Mutating a minibinder against a YbaK domain

The surface this binder covers is a patch of strands and flanking loops, with hydrophobic side chains among lysines and an arginine, and glutamates on the neighboring helices. It belongs to a YbaK/aminoacyl-tRNA synthetase-associated domain-containing protein from flowering plants (Mesangiospermae). The binder is a helical miniprotein of 74 residues.

Target sequence: CLVFLQELKIDFKRHDHPVVLTVEDQAKHVGNFGGALTKNLLLKDKKHRLYIVSALADTKVDMKILSQRLGLGKGGVRMAPEENLRQVLQVPLGCVTPFALFNESASAVSLLLDQGLKSKQSCYFHPLTNDVTIALSSSNLDKFLLSIGKQPAYVDLEVIFGSSVYDFLEIVESD

Starting binder: MTPEQVALLFEKAIKIGEEYGNEEEEVLFLQSKFVNVPYSEFKKAVKKFSPELKKKYSKYIKIAERFYRANGLN

This is the structural model for those sequences.
């Protein structure tokens, strides 16, 4: 994956560190370099379609709004089982990121990106392994995604009180 | 997140399981709450559980651990 980024002239910074299993542990090694930490979800719908959702670590995600953004009804997604991570993404535990889409086995996996990523100068991701962190801008993330045939889709994932569209959908579906 | 707050979520999951009679609704409820809770906070809260509470909530602790493991232990 990293060789592929270099060959495409995609700008990123590389940080090597011990294996990390949490965002908190990742921050111990990269927290002083100015990039934004992310969290990444592997989700599955009732028809067994897979989705990666990538967001800033501090974005407050509403699973109901997320299902709607994916074009699904209330409760239409759930966390994917670990087997899908191993078989489809072919990455270690903790390495769900947009860079897993580099693997051809993941070609059918959909990607949804937190609009908040665009507000940061750079964001941190694991590139298929949890002992490396790369920092890159959303524009360079876009270059990677386009190079593998994925159109970046940025949406507002944050819980927003008073938002007209999202408040309406939440009211109708919540009861 | 305090141990009391986690226990309250697990008590709500128990009642959801009793109401719907299947585990799927319990899992969806817990996932919706833990998606925004860092794993380190969850672990700290559970570590403070008494042995009796750890045994009572063992099912839900396992569900949460699977969630965190699949998602890089946010």
């Amino acid at each position: 994956c990293l060789v592929f980024l270099q060959e495409l002239k995609i700008d990123f910074k590389r940080h090597d560190h011990p294996v990390v299993l949490t965002v908190e542990d990742q921050a111990k090694h990269v927290g002083n370099f100015g990039g934004a930490l992310t969290k990444n979800l592997l989700l599955k719908d009732k028809k067994h379609r897979l989705y990666i959702v990538s967001a800033l670590a501090d974005t407050k995600v509403d699973m109901k709004i997320l299902s709607q953004r994916l074009g699904l009804g209330k409760g239409g997604v759930r966390m994917a089982p670990e087997e899908n991570l191993r078989q489809v993404l072919q990455v270690p535990l903790g390495c769900v990121t947009p860079f897993a889409l580099f693997n051809e086995s993941a070609s059918a996996v959909s990607l949804l990106l937190d609009q908040g990523l665009k507000s940061k100068q750079s964001c941190y991701f694991h590139p298929l392994t949890n002992d490396v962190t790369i920092a890159l801008s959303s524009s360079n993330l876009d270059k990677f995604l386009l190079s593998i045939g994925k159109q970046p889709a940025y949406v507002d994932l944050e819980v927003i009180f008073g938002s007209s569209v999202y408040d309406f959908l939440e009211i109708v579906e919540s009861d | 997140m305090t141990p009391e707050q986690v226990a309250l979520l697990f008590e709500k999951a128990i009642k959801i399981g009793e109401e719907y009679g299947n585990e799927e609704e319990e899992v969806l409820f817990l996932q919706s709450k833990f998606v925004n809770v860092p794993y380190s906070e969850f672990k700290k809260a559970v570590k403070k559980f008494s042995p009796e509470l750890k045994k009572k909530y063992s099912k839900y602790i396992k569900i949460a651990e699977r969630f965190y493991r699949a998602n890089g232990l946010n």

Every structure and every change in binding described here is predicted, not measured. At the start, the binder's second helix lies across target Lys39, Leu41, Met63 and Arg78, and its third helix meets target Thr22 and Glu24. Its fourth helix and tail reach target Met79, Glu82 and the loop around Leu21. All mutations are in the binder, and each trial builds on the running best, initially the starting design.

1. The short version for Glu24Asp+Gln31Trp+Gly72Leu: binding is predicted to be worse. Beforehand, binder Glu24 forms a salt bridge with target Arg78, and binder Gln31 hydrogen-bonds to the backbone of target Met79. The variant cannot be placed reliably, so there are no new contacts to read. A shorter acid and two bulkier side chains could each spoil the fit.

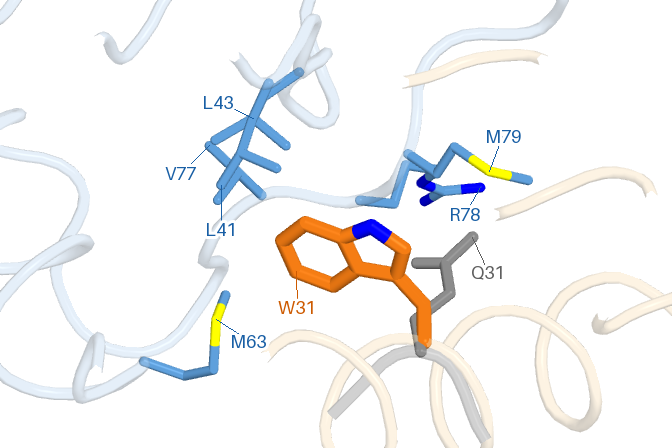
Gln31Trp near target Leu41, Met63 and Met79, with the old side chain gray, the new one orange and target residues blue. Dashes in these pictures mark polar contacts in a single prediction; the text goes by what most predictions agree on, which may be fewer bonds.

2. Of the two, the running best and the Asn36Thr+Asn71Asp+Leu73Phe variant, the better predicted binder is the running best, by far. Binder Asn36 hydrogen-bonds to target Lys39 and the Val61 backbone, binder Asn71 to the target Leu42 backbone, and binder Leu73 rests on target Leu21 and Thr22. Losing the two amides may undo those bonds, but the variant's placement is too uncertain to tell.

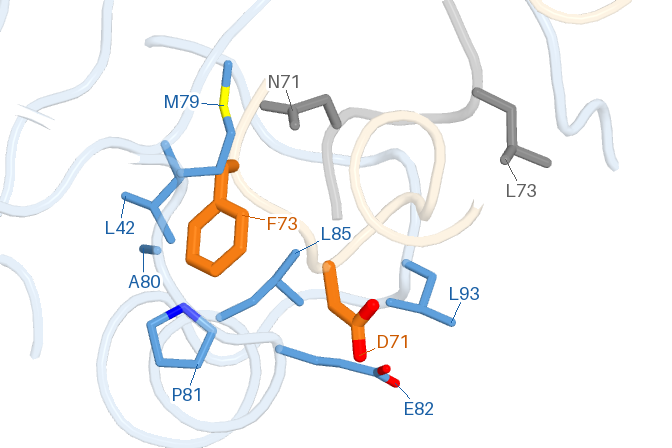
Leu73Phe and Asn71Asp, with the variant laid onto the earlier design's pose, near target Leu42, Met79 and Glu82.

3. All told, the Leu28Asp+Ser32Arg+Phe42Tyr variant is predicted to bind more strongly, and it becomes the running best. On the second helix, Asp28 keeps leucine's contact with target Arg78 and adds a salt bridge, and binder Glu25 pairs with the same arginine. Where serine only grazed target Met63, Arg32 lies against it and hydrogen-bonds to the target Val77 backbone. This brings a positive charge close to target Arg78, which the two acids plausibly offset. Binder residue 42 has no lasting contact in either form.

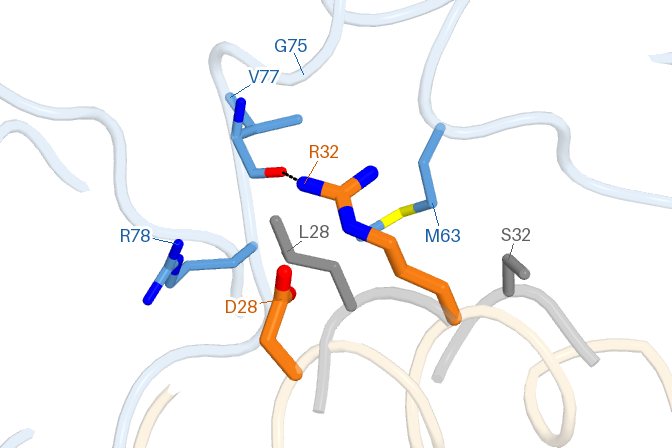
Ser32Arg and Leu28Asp with target Met63, Val77 and Arg78.

4. Predicted affinity following Met1Val+Arg32Met+Ser40Lys turns out much lower, and no dependable complex emerges. Methionine cannot supply arginine's side-chain hydrogen bonds, so the link to target Val77 is a likely casualty. Binder Met1 and Ser40 make only glancing contacts in the running best, though their replacements may also contribute.

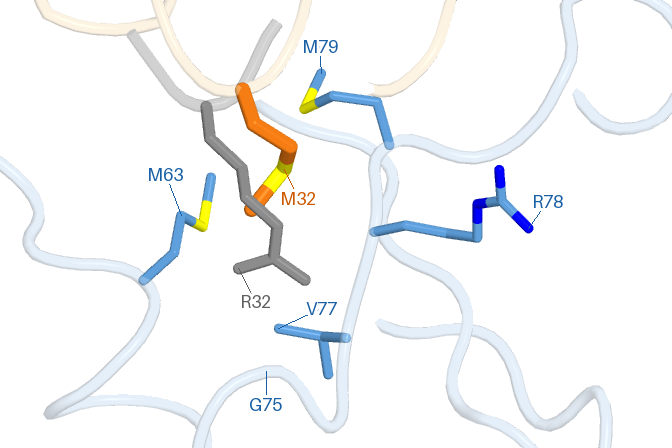
Arg32Met with target Met63, Val77 and Arg78.

5. Our model estimates that Val35Trp diminishes binding. Valine, on the second helix, sits against target Leu41. Tryptophan keeps that contact and spreads onto target Lys39, Val53 and Val61, but the salt bridges from binder Asp28 to target Arg78 and from binder Lys12 to target Asp175 disappear. The large ring may gain its local packing by nudging the rest of the binder out of position.

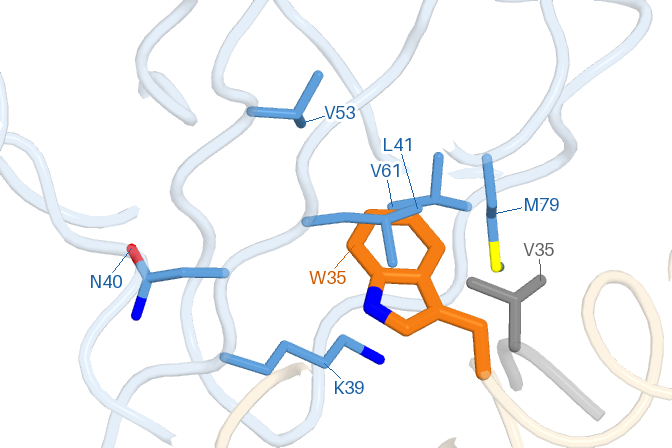
Val35Trp among target Lys39, Leu41, Val53 and Val61.

6. Looking at Gly72Glu, the computed verdict on binding is unfavorable. This tail glycine hardly meets the target, whereas glutamate hydrogen-bonds to target His126 and pairs backbone to backbone with target Asn40. Meanwhile binder Arg66 loses its salt bridge to target Glu82, as does binder Lys12 to target Asp175. Glycine's flexibility may let the tail settle without disturbing those pairs.

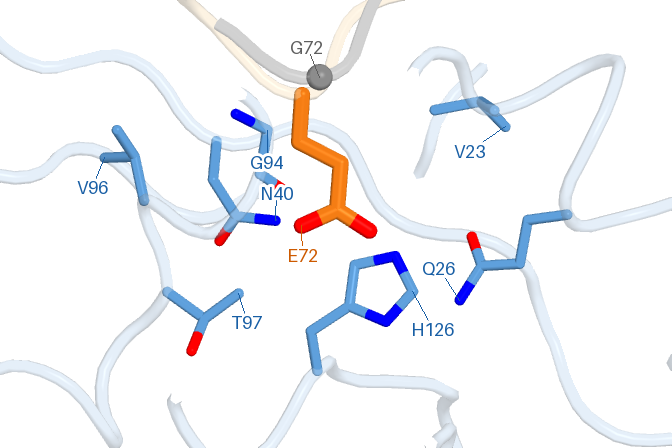
Gly72Glu with target Asn40, Gly94 and His126.

7. In short, Asn71Tyr is expected to give better binding, and it is carried forward. In the design it replaces, this fourth-helix asparagine touches only target Met79. Tyrosine nestles among target Leu41, Leu42, Met79, Leu85 and Val96 and hydrogen-bonds to the backbones of Leu42 and Ala80. As a lone mutation it earns the credit, probably because the ring suits the hydrophobic pocket while the hydroxyl satisfies the polar backbone lining it.

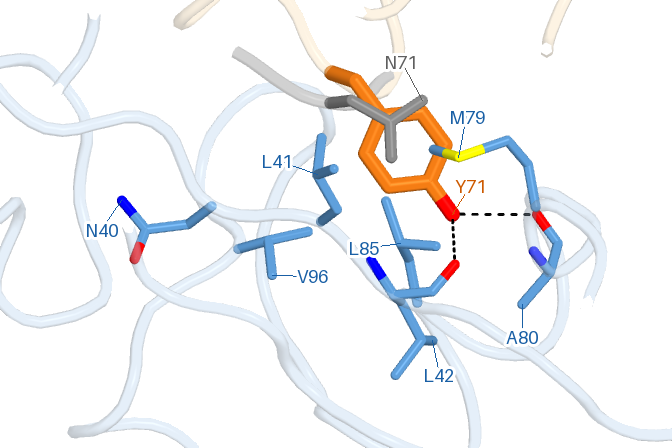
Asn71Tyr among target Leu41, Leu42, Met79, Ala80, Leu85 and Val96.

8. Between the running best and the Leu53Glu variant, neither is clearly the better predicted binder. This fourth-helix position makes no persistent target contact as leucine or glutamate, which probably explains why the added charge matters so little. Leucine stays.

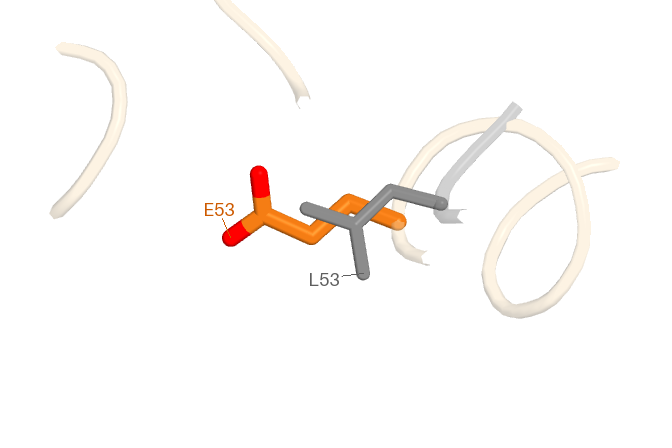
Leu53Glu, with no target residue near enough to be drawn.

9. Overall, the Ile16Thr+Tyr68Phe+Ala70Arg variant is modelled as binding more weakly. Arg70 keeps alanine's contacts with target Glu82 and Gly94 and adds a hydrogen bond to the target Ala80 backbone, but neighboring binder Arg69 loses its backbone bond to target Gly94. Binder residue 68 remains marginal and residue 16 stays off the interface. The contacts give no clear cause, and a polar threonine might instead disturb the binder's own packing.

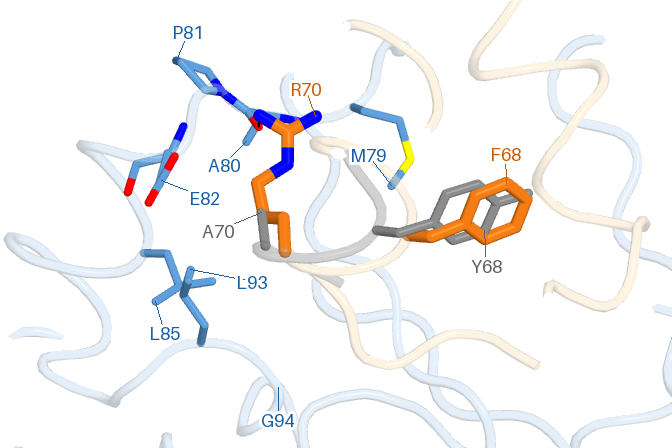
Ala70Arg and Tyr68Phe with target Ala80, Glu82 and Gly94.

10. Computed affinity after Asp28Ala+Ser40Tyr+Ala70Gly is far lower. Ala28 still touches target Arg78 but cannot form the salt bridge. Tyr40 loses serine's hydrogen bond to target Glu24, and Gly70 loses alanine's packing against target Glu82. Binder Arg32 also lets go of target Val77. A new salt bridge from binder Lys43 to target Glu24 apparently cannot make up for these losses.

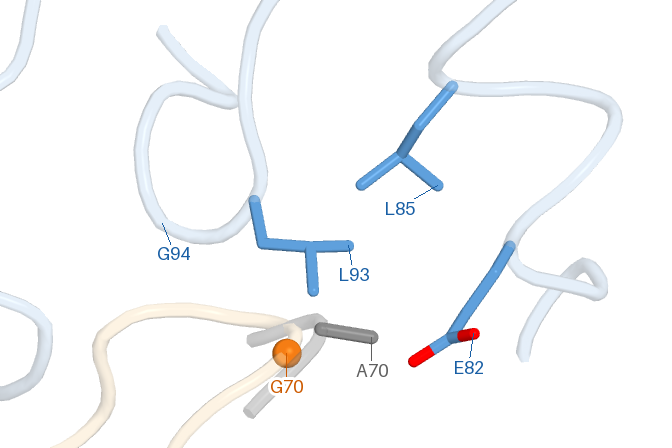
Ala70Gly with target Glu82, Leu85, Leu93 and Gly94.

11. By our model's estimate, Phe29Leu+Pro38Arg+Leu73Phe leaves binding about the same. Arg38, in a binder loop, gains a salt bridge with target Asp58, and Phe73 exchanges leucine's contact with target His126 for Lys39, Asn40, Leu41 and Met79. Against that, binder residue 29 leaves target Asp175 and binder Lys12 loses its bond to target Val172. Gains and losses may cancel, and the variant is not kept.

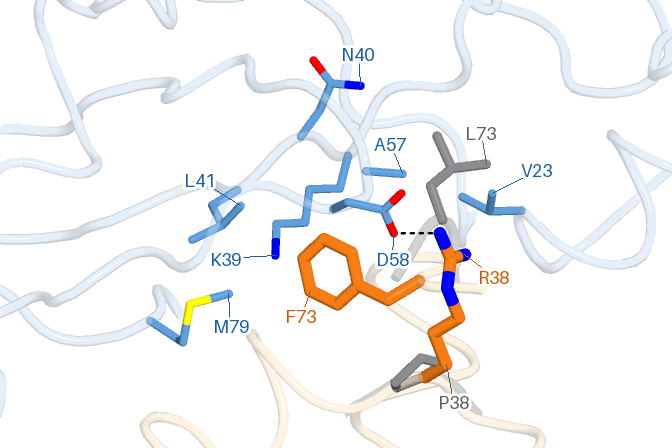
Leu73Phe and Pro38Arg with target Lys39, Asn40, Leu41, Asp58 and Met79.

12. For Glu25Ile+Arg32Met+Leu73Arg, the predicted effect on binding is unfavorable. Ile25 gives up a salt bridge to target Arg78. Met32 lies against target Met63 and Val77 without arginine's hydrogen bond, and Arg73 leaves target His126 to merely brush Val23. The like-charge pairing beside target Arg78 is gone, but any relief seems outweighed.

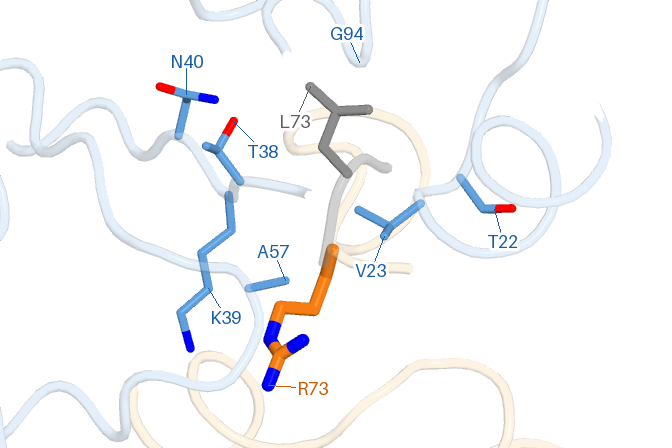
Leu73Arg with target Thr22, Val23, Lys39 and Asn40.

13. The short version for Leu8Lys: little predicted change in binding. The first-helix leucine rests on target Phe168, and lysine finds no steady partner. Binder Gln5 also leaves that ring, and binder Asn36 loses its hydrogen bond to target Lys39. This suggests the Phe168 contact contributes little. The running best stands.

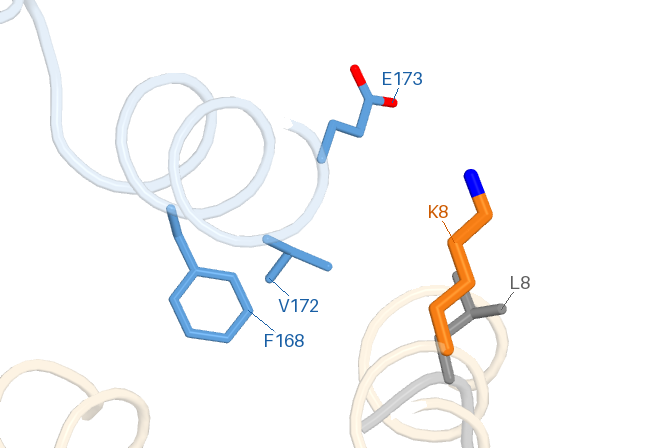
Leu8Lys with target Phe168, Val172 and Glu173.

14. Of the running best and the Asp28Leu+Arg32Met+Leu73Val variant, the running best is predicted to bind much better. Leu28 and Met32 still lean on target Arg78 and Met63, respectively, but the salt bridge and the hydrogen bond to target Val77 are gone. Val73 trades target His126 for Lys39 and Leu41. Hydrophobic contact seems a poor substitute for the second helix's polar interactions.

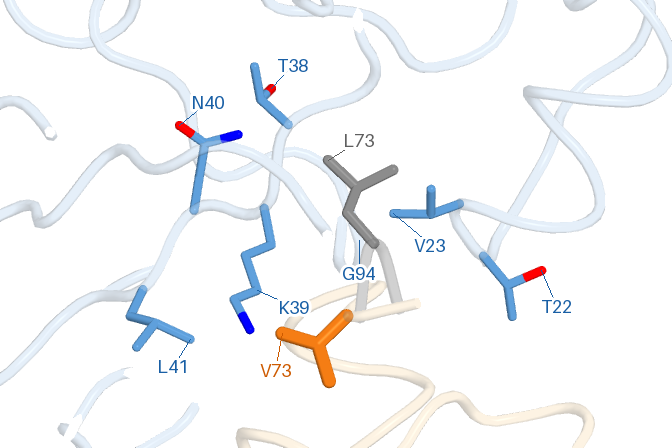
Leu73Val with target Lys39, Asn40 and Leu41.

15. All told, the Tyr71Trp variant is expected to bind more weakly. Tryptophan touches the same hydrophobic residues as tyrosine but loses the hydrogen bonds to the target Leu42 and Ala80 backbones. Binder Arg69 also loses its backbone bond to target Gly94. The pocket appears to reward a well-placed hydroxyl more than a larger ring.

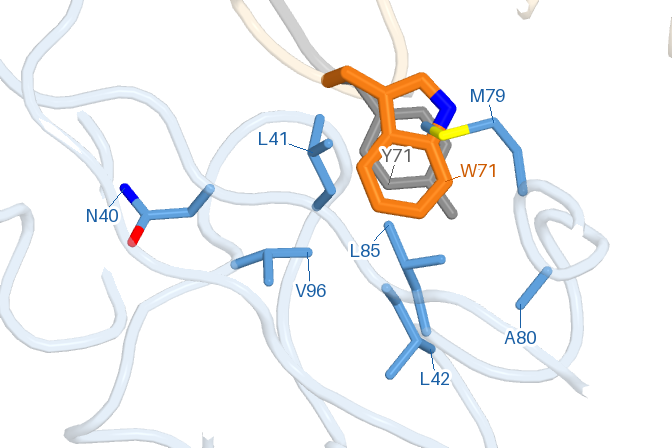
Tyr71Trp among target Leu42, Met79, Ala80, Leu85 and Val96.

16. Modelled affinity following Leu8Ile+Asp28Thr+Tyr39Arg turns out much lower. Thr28 hydrogen-bonds to target Arg78, but a neutral hydroxyl cannot balance its charge. Arg39 largely loses tyrosine's contact with target Thr22, and Ile8 leaves target Phe168. Since losing that last contact is tolerated in trial 13, binder positions 28 and 39 are the likelier causes.

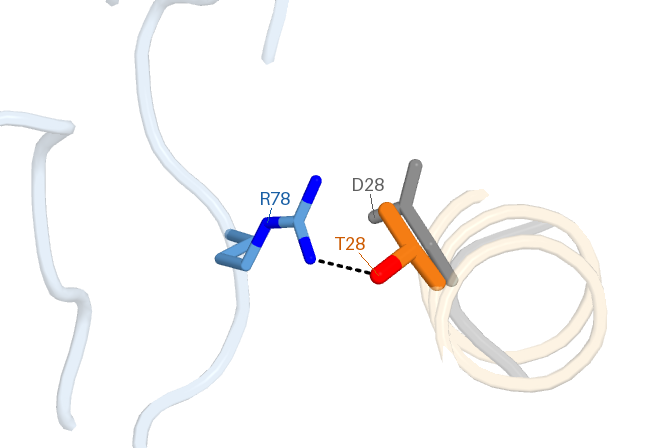
Asp28Thr beside target Arg78.

17. Our model estimates that Gln5Glu+Phe29His+Leu73Ser boosts binding, and the variant becomes the running best. Where leucine simply rested on target His126, Ser73 hydrogen-bonds to it and to the backbones of target Val20 and Gly94, while its own backbone pairs with target Leu21. A small polar residue seems to let the tail tuck between these loops. Glu5 and His29 give up contacts with target Phe168 and Asp175, so serine is the likeliest contributor, although it is not tested alone.

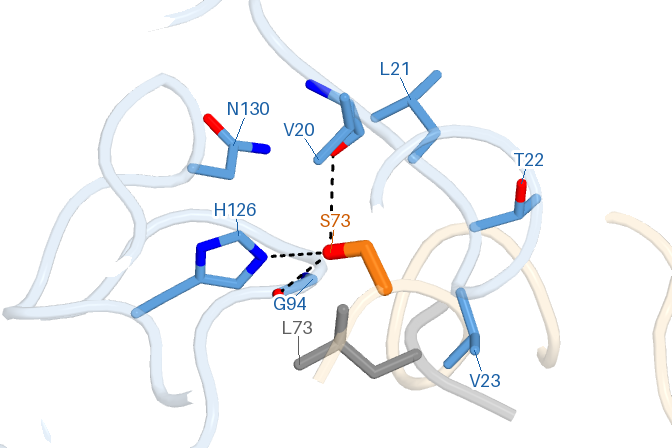
Leu73Ser with target Val20, Leu21, Thr22, Gly94 and His126.

18. Looking at Pro38Gln+Arg66Leu+Phe67Leu, the predicted binding verdict is strongly unfavorable. Leu66 loses the fourth helix's salt bridge to target Glu82, Leu67 still meets target Met79, and binder residue 38 remains peripheral. The binder also shifts on the target, and its Asp28 no longer forms a salt bridge with target Arg78. The fourth-helix contacts may therefore help hold the whole interface in register.

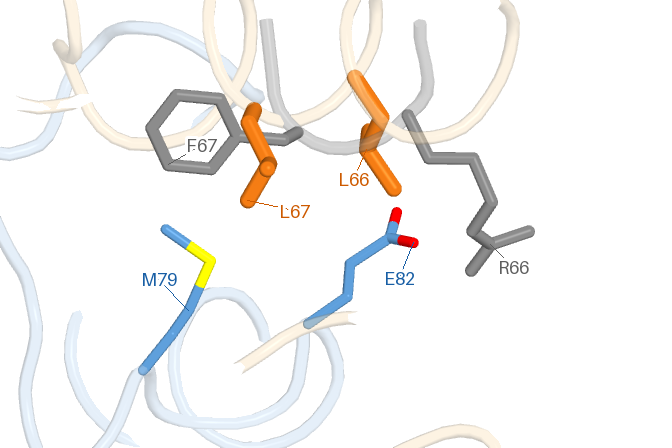
Phe67Leu and Arg66Leu with target Met79 and Glu82.

The best design overall comes from trial 17 and carries Gln5Glu+Leu28Asp+Phe29His+Ser32Arg+Phe42Tyr+Asn71Tyr+Leu73Ser. It is predicted to bind far better than the start, and its interface is modelled with confidence.

Final binder: MTPEEVALLFEKAIKIGEEYGNEEEEVDHLQRKFVNVPYSEYKKAVKKFSPELKKKYSKYIKIAERFYRAYGSN

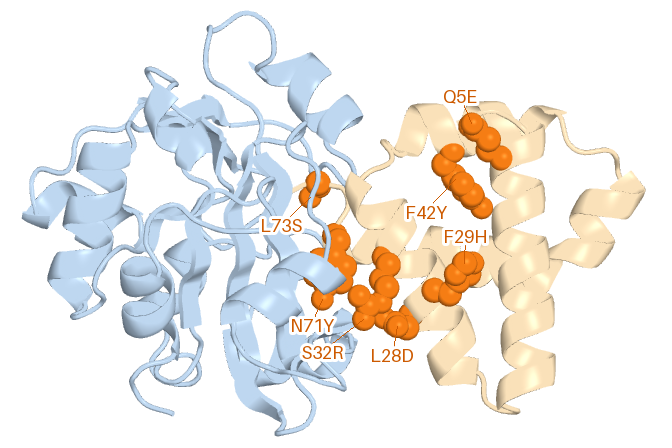
The whole final complex, with the target pale blue, the binder pale orange and side chains that differ from the start as orange spheres.

The predictions favor a binder that engages this target through its second helix, fourth helix and tail. The clearest preference is tyrosine at binder position 71, filling the hydrophobic pocket while bonding to the backbones of target Leu42 and Ala80. Evidence from combined mutations favors acids at binder positions 25 and 28 facing target Arg78, arginine at 32 reaching the target Val77 backbone, arginine at 66 opposite target Glu82, and serine at 73 beside target His126. It also supports keeping binder Tyr39 and Ser40 against target Thr22 and Glu24.

The predictions argue against neutral residues at binder position 28, methionine at 32, tryptophan at 35 or 71, and glutamate in place of Gly72. Positions 8 and 53 tolerate the charges tried. On this surface, extra bulk or new local contacts tend not to help when they cost a salt bridge or backbone hydrogen bond elsewhere.